Nanobody changes at the surface of a family 2 glycosyltransferase

The binder covered an exposed β-strand, the neighbouring helices and several loops of a glycosyltransferase family 2 protein from Bacillota. Its CDR3 ran alongside the strand, while CDR1 and CDR2 met one end of it and the surrounding loops. All structures and binding outcomes here were computed, not measured.

Target sequence: MSENKEPLVTTVITTYKRKPEIVKRALDSIVGQTYDNIEIFVVNDCPTDKKLIEDLKNMIASSSGDRTVHYIVVEKNGGACRARNIALEKAKGKYFACLDDDDEWLPKKIELQVRALEEHPDAVIAYCNAVIRYADIGKETVRFNKKTK

Starting nanobody: QVQLQESGGGLVQAGGSLRLSCAASERTFRYPNMGWFRQGPGKEREFAAAILKRGGRTYYADSVKGRFTISRDNDKNTVYLQMNSLKPDDTAVYYCAAFKIYLYIGDGFDPSGAYWGQGTQVTVSS

Folding the sequences together gives this model.
Amino acid sequence: MSENKEPLVTTVITTYKRKPEIVKRALDSIVGQTYDNIEIFVVNDCPTDKKLIEDLKNMIASSSGDRTVHYIVVEKNGGACRARNIALEKAKGKYFACLDDDDEWLPKKIELQVRALEEHPDAVIAYCNAVIRYADIGKETVRFNKKTK
Amino acid sequence: QVQLQESGGGLVQAGGSLRLSCAASERTFRYPNMGWFRQGPGKEREFAAAILKRGGRTYYADSVKGRFTISRDNDKNTVYLQMNSLKPDDTAVYYCAAFKIYLYIGDGFDPSGAYWGQGTQVTVSS
């Protein structure tokens, strides 16, 4: 049986002028997810700080484990929404989830949210840090909402 | 000493095919990404194809999409590049790489933390 039942989830951290150790906490929470089929984008919206670019690169390399991380340095600062769209253009996931660079997810976050979306394909659900149904372009999109910690 | 060893290069007519192999040490095969880069005469090294250890997802440069297929054999610690419909512009030294991060600065793809093989020459004659 060659059927793949675990859909790919694209996850994105956007960051601007943030200390690498703060971004590390967010990244580690994605790397540590119980859900296996994840691709990870870190989008650095500060192209002018070359030391920060290098420090983030080194942090990502040390924290990625066996997961693949796409580290993008934008050409020009454009804000968080534009930074997320840059990742979305490269994304291959059925679902899309954003995490603020100063926040973190509990280990089962993605597993549970994907399960809920797979069980209710027509549902439109707005949660803090919700997974967005990317692959349903032309049907519906669940708006991503951040829950304040 | 030798972390990655490419083989399978050679001379081929335009329209022909070649299959490159990259044998990796057990340690380097554990990297999250394996891939192929190429350097044509007088050109900078450029990305061709990559495959993830986790889930086997593949990525291709636009110039090779549809013609090249990357695959991996976990039992042999080997990555393959099947190159079909070869063109003279595909002439290059092909390098195998093991790397941790897909780094994008501007329009370039640059592997970070990479181990590189010695390269294998592919020459496509018209």

Numbering is sequential along each chain rather than by an antibody scheme. Changed residues belong to the binder, and their contact partners to the target. Each candidate was built from and compared with the template, the best design up to that point.

1. The first candidate carried I101V, Y102F, L103I and I105Y in CDR3. I101 had touched target helix residues I60 and A61, Y102 lay against T68 and H70, L103 against Y71, and I105 against V73. Incorporating these changes was predicted to boost affinity greatly, and they entered the template. The old contacts persisted, including backbone hydrogen bonds from position 102 to V69 and Y71, while I103 added K57 and Y105 added I53. Broader coverage of the helix may have contributed, although no change was isolated.

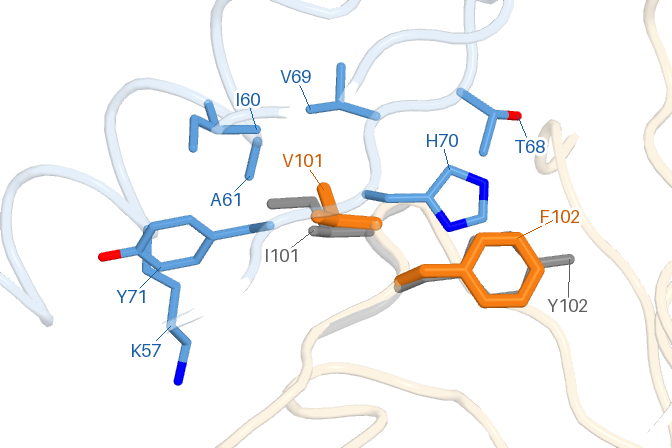
Y102F and I101V near target I60, A61, T68 and H70, with old side chains gray, new ones orange and target residues blue. The close-ups each come from a single predicted structure, whose polar contacts are dashed; the text counts only contacts that most of the models share.

2. N33F replaced a CDR1 residue hydrogen-bonded to T68, and D107N a CDR3 residue that grazed E75. In the modelled complex, this pair was strongly affinity-reducing. F33 rested on T68 and H70 without the hydrogen bond, N107 remained peripheral, and binder R54 lost its salt bridge to D66. The bulky ring may have disturbed these polar contacts.

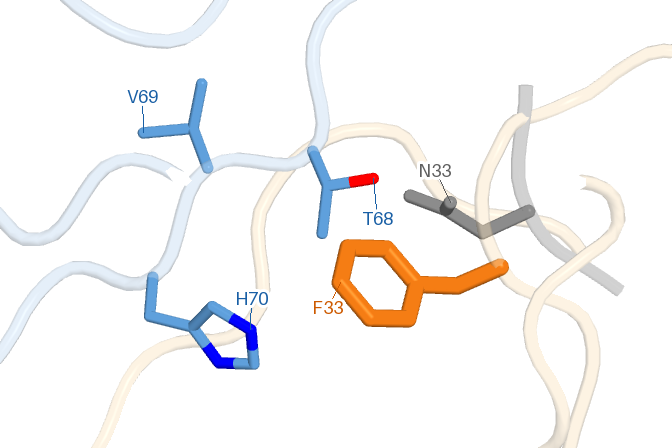
N33F beside target T68, V69 and H70.

3. P32L and N33S altered CDR1, where P32 leaned on D66 and N33 bonded to T68. The changes seemed to hurt predicted binding badly. No reliable binding arrangement emerged, leaving the cause uncertain; proline's rigidity or asparagine's reach may have mattered.

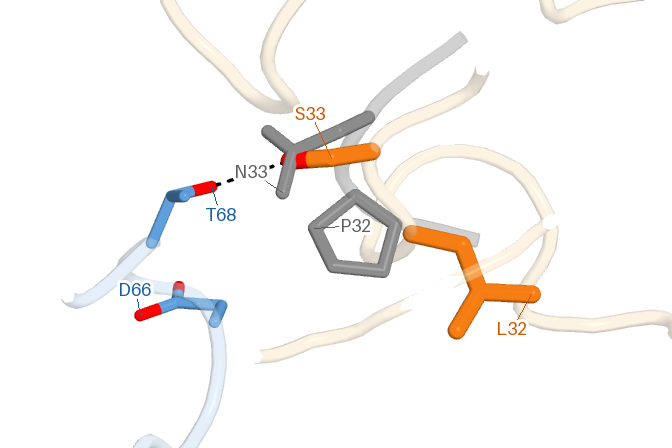
N33S and P32L with target D66 and T68.

4. R54P, R57K and Y59H in CDR2 accompanied F102Y. R54 had formed salt bridges with D36 and D66, R57 contacted L8 and N37, Y59 hydrogen-bonded to E39, and F102 covered T68 and H70. Computed binding was far looser than the template's. The complex could not be modelled confidently. Proline cannot supply arginine's charge, a plausible but unisolated cause.

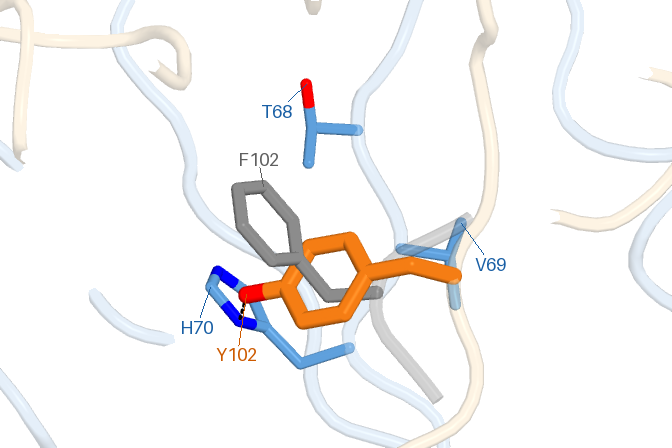
F102Y beside target T68, V69 and H70.

5. L52V shortened a CDR2 side chain resting on T68, and G108N changed a CDR3 position without lasting target contact. Incorporating both was predicted to boost affinity, and the candidate became the template. V52 still met T68, N108 made no stable contact, and binder N33 stopped packing against T68. The contacts did not explain the gain.

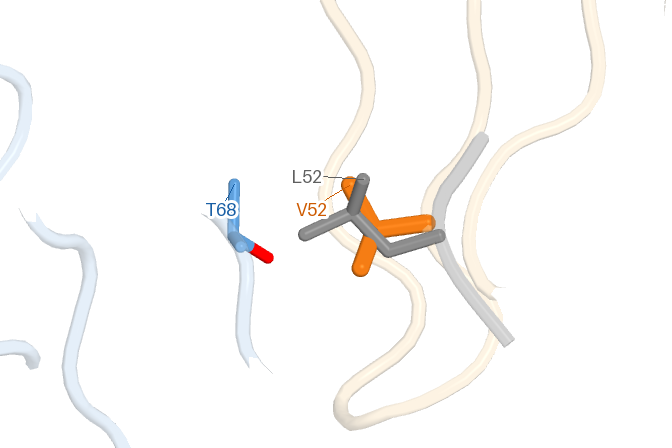
L52V next to target T68.

6. T58W changed a CDR2 residue skimming K92. Y104E replaced a ring that hydrogen-bonded to H70 and lay against H70, I72 and K90. For the modelled complex, the variant was sharply affinity-reducing. W58 remained marginal. E104 gained a salt bridge to K90 but lost H70 and its backbone bond to V73, suggesting that charge pairing could not replace the tyrosine's fit.

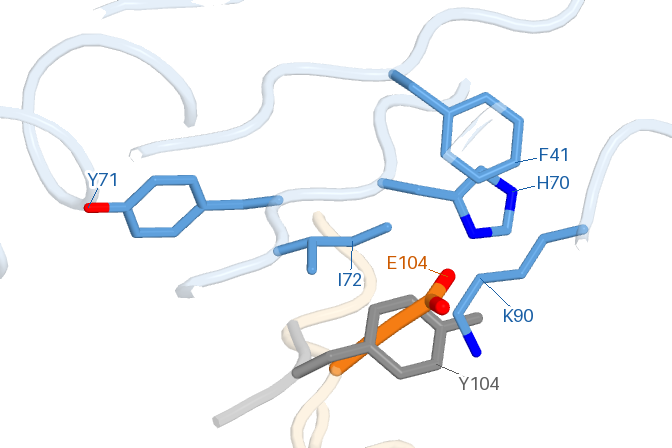
Y104E among target H70, Y71, I72 and K90.

7. R57K, K100E, Y104G and G106T were combined. R57 had rested on L8 and K92, K100 brushed A61 and S64, Y104 spanned H70, I72 and K90, and G106 bonded to the V73 backbone. The changes appeared to hurt predicted binding severely. No trustworthy pose resulted, although removing the entire side chain at 104 was a possible cause.

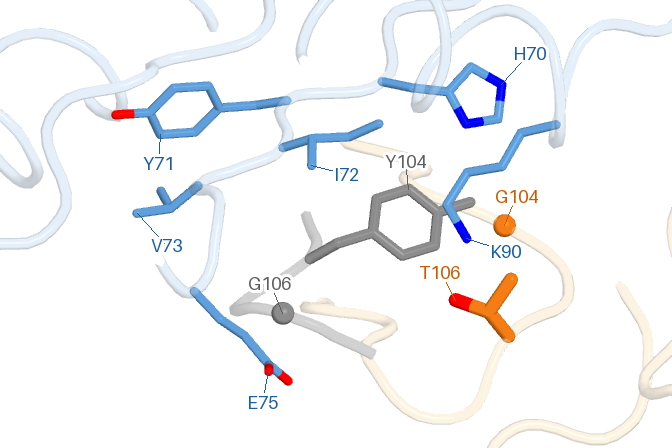
Y104G and G106T laid onto the earlier design's pose, near target H70, I72, V73 and K90.

8. V52Q, I103S, Y104D and G106H changed residues contacting T68, K57, the H70/I72/K90 patch and V73, respectively. The candidate was predicted to bind much more loosely than the template. Q52 gained a hydrogen bond to T68 and D104 a salt bridge to K90, but D104 lost H70 and S103 only skimmed K57 and Y71. H106 exchanged its V73 backbone bond for contact with E75. The new polar interactions apparently did not offset lost packing.

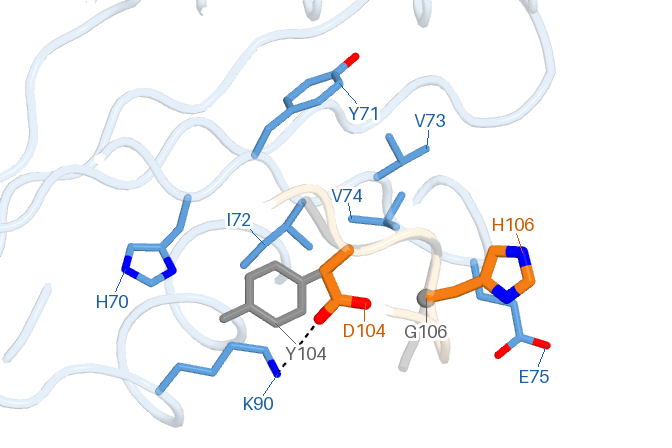
Y104D and G106H near target H70, I72, V73, E75 and K90.

9. Y59N replaced a tyrosine that bonded to E39 and lay against H70 and K92, while Y105L replaced one touching V73. Incorporating them was predicted to reduce affinity substantially. L105 kept V73, but N59 made only a hydrogen bond to K92. Asparagine was probably too short to span the tyrosine's partners.

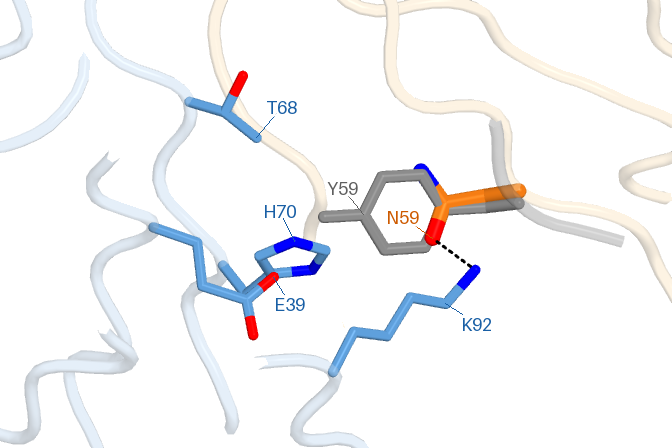
Y59N with target E39, H70 and K92.

10. R54Y changed the arginine paired with D36 and D66, and G106I the glycine bonded to the V73 backbone. In the computed complex, this variant was strongly affinity-reducing. Y54 held no persistent contact, and I106 touched E75 instead of V73. A neutral ring was likely a poor match for the aspartates.

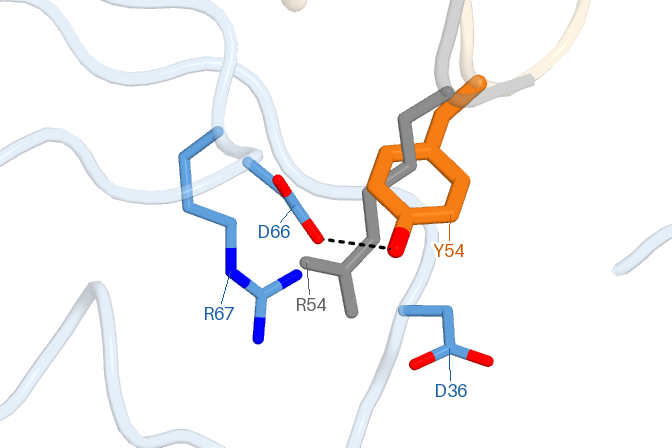
R54Y near target D36, D66 and R67.

11. R57S shortened a side chain lying on L8 and K92, and F102L replaced the ring over T68 and H70. The pair seemed to hurt modelled binding considerably. S57 only grazed L8, while L102 kept its backbone bonds and H70 but lost T68. Both smaller residues covered less surface, which may account for the decline.

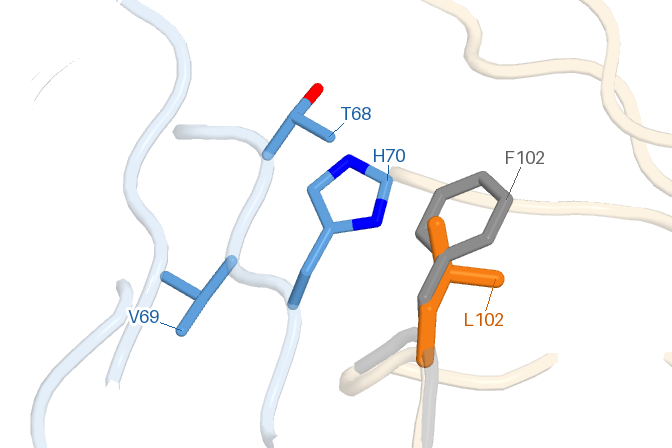
F102L beside target T68, V69 and H70.

12. P32Y and F102S replaced the proline against D66 and the phenylalanine against T68 and H70. Predicted binding was far looser than the template's. Y32 found no stable partner. S102 hydrogen-bonded to H70 but lost T68, and binder Y104 lost its own bond to H70. Retained backbone pairing apparently could not compensate for these side-chain losses.

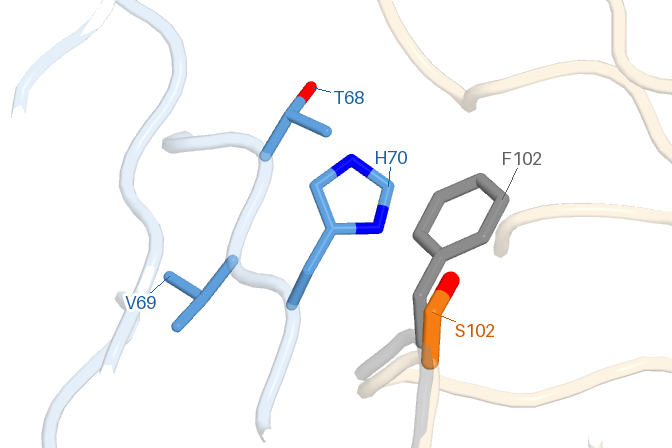
F102S beside target T68, V69 and H70.

13. G55S changed a CDR2 glycine grazing N4, and Y59Q the tyrosine contacting E39, H70 and K92. Incorporating both was expected to reduce affinity greatly. S55 had no lasting contact, while Q59 lost E39 and only brushed H70 and K92. As with asparagine, an amide seemed unable to replace the ring and hydroxyl.

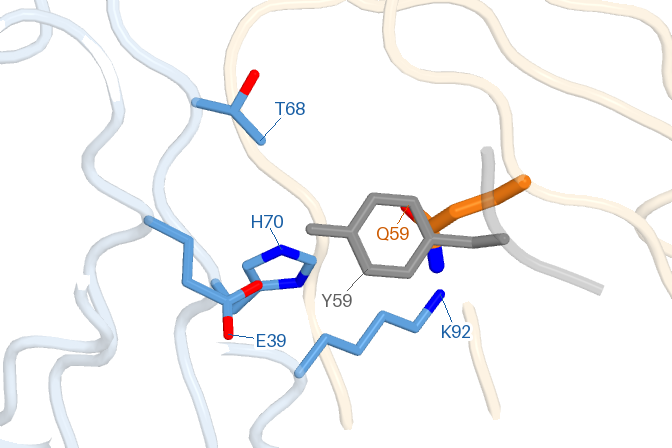
Y59Q with target E39, H70 and K92.

14. V52L, R54K, F102L and Y104F changed residues contacting T68, D36/D66, T68/H70 and H70/I72/K90, respectively. In the prediction, this combination was severely affinity-reducing. It yielded no dependable pose, so the cause remained unresolved. Although chemically conservative, the changes together removed arginine's guanidinium group, a ring and a hydroxyl.

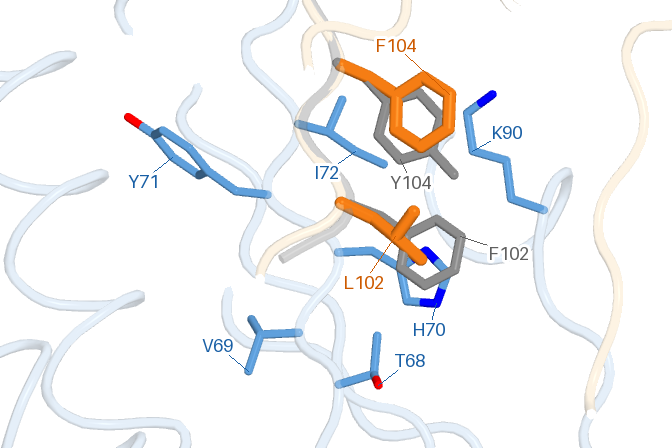
Y104F and F102L near target T68, H70, I72 and K90.

15. F102Y added a hydroxyl to the ring over T68 and H70, and Y104S removed the ring against H70, I72 and K90. The changes seemed to hurt computed binding badly. Y102 lost T68, S104 kept only backbone bonds, and binder G106 lost its bond to V73. Vacating the patch at 104 was a likely contributor.

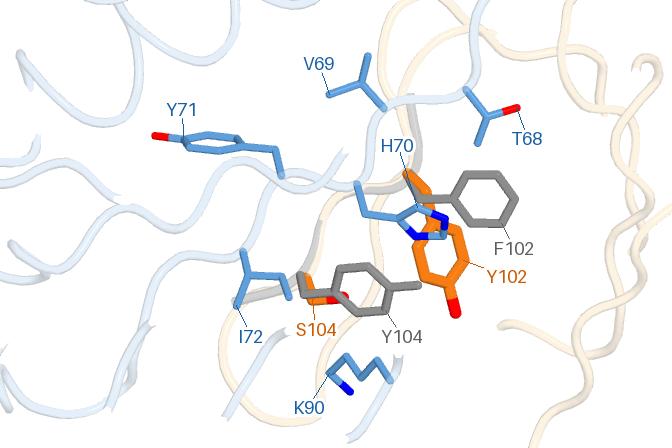
Y104S and F102Y near target T68, H70, I72 and K90.

16. R57M replaced the arginine lying on L8 and K92, and F109P a CDR3 residue without sustained target contact. Binding was predicted to be tighter than the template's, and both changes were kept. M57 retained both partners, while P109 still had none. Binder D107 gained a backbone hydrogen bond to K90 as G106 lost its bond to V73. Methionine may have preserved packing without placing a positive charge beside K92, and proline may have reshaped the loop; their effects were not separated.

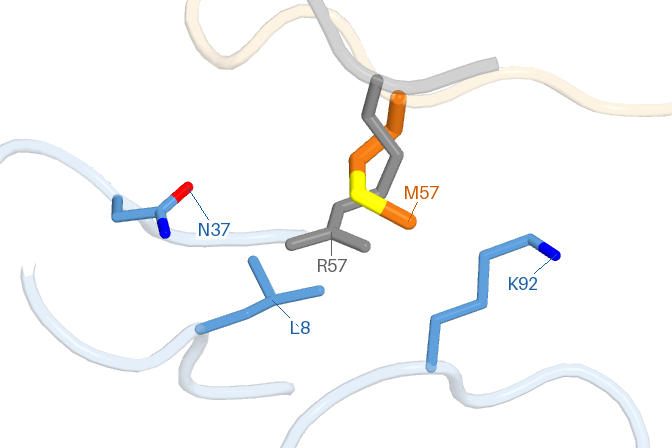
R57M near target L8, N37 and K92.

The best design combined I101V, Y102F, L103I, I105Y, L52V, G108N, R57M and F109P. Its interface was modelled confidently, and its predicted binding far exceeded that of the starting nanobody.

Final nanobody: QVQLQESGGGLVQAGGSLRLSCAASERTFRYPNMGWFRQGPGKEREFAAAIVKRGGMTYYADSVKGRFTISRDNDKNTVYLQMNSLKPDDTAVYYCAAFKVFIYYGDNPDPSGAYWGQGTQVTVSS

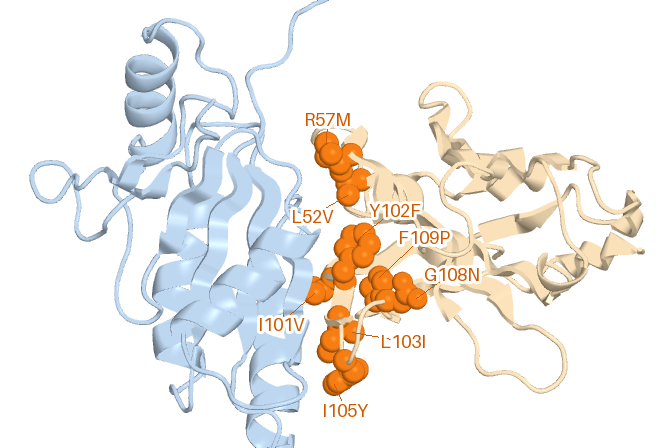
The final complex, with the target pale blue, the binder pale orange and side chains differing from the start as orange spheres.

The predictions favored a CDR3 whose positions 102 and 104 paired through their backbones with target V69, Y71 and V73. On the binder, they favored phenylalanine at 102 over T68 and H70, tyrosine at 104 across H70, I72 and K90, branched hydrophobic residues at 101 and 103 against the helix, and tyrosine at 105 against V73. CDR2 was best served by valine at 52, arginine at 54 for target D36 and D66, a long neutral side chain at 57, and tyrosine at 59 reaching target E39. In CDR1, binder P32 and N33 covered target D66 and T68.

Because changes always came in groups, these preferences remained inferences. The predictions disfavored small or acidic residues at 104, nonaromatic residues at 102, amides at 59, replacement of binder R54, and larger residues in place of binder G106. New salt bridges or hydrogen bonds did not rescue candidates that gave up aromatic packing along the target strand.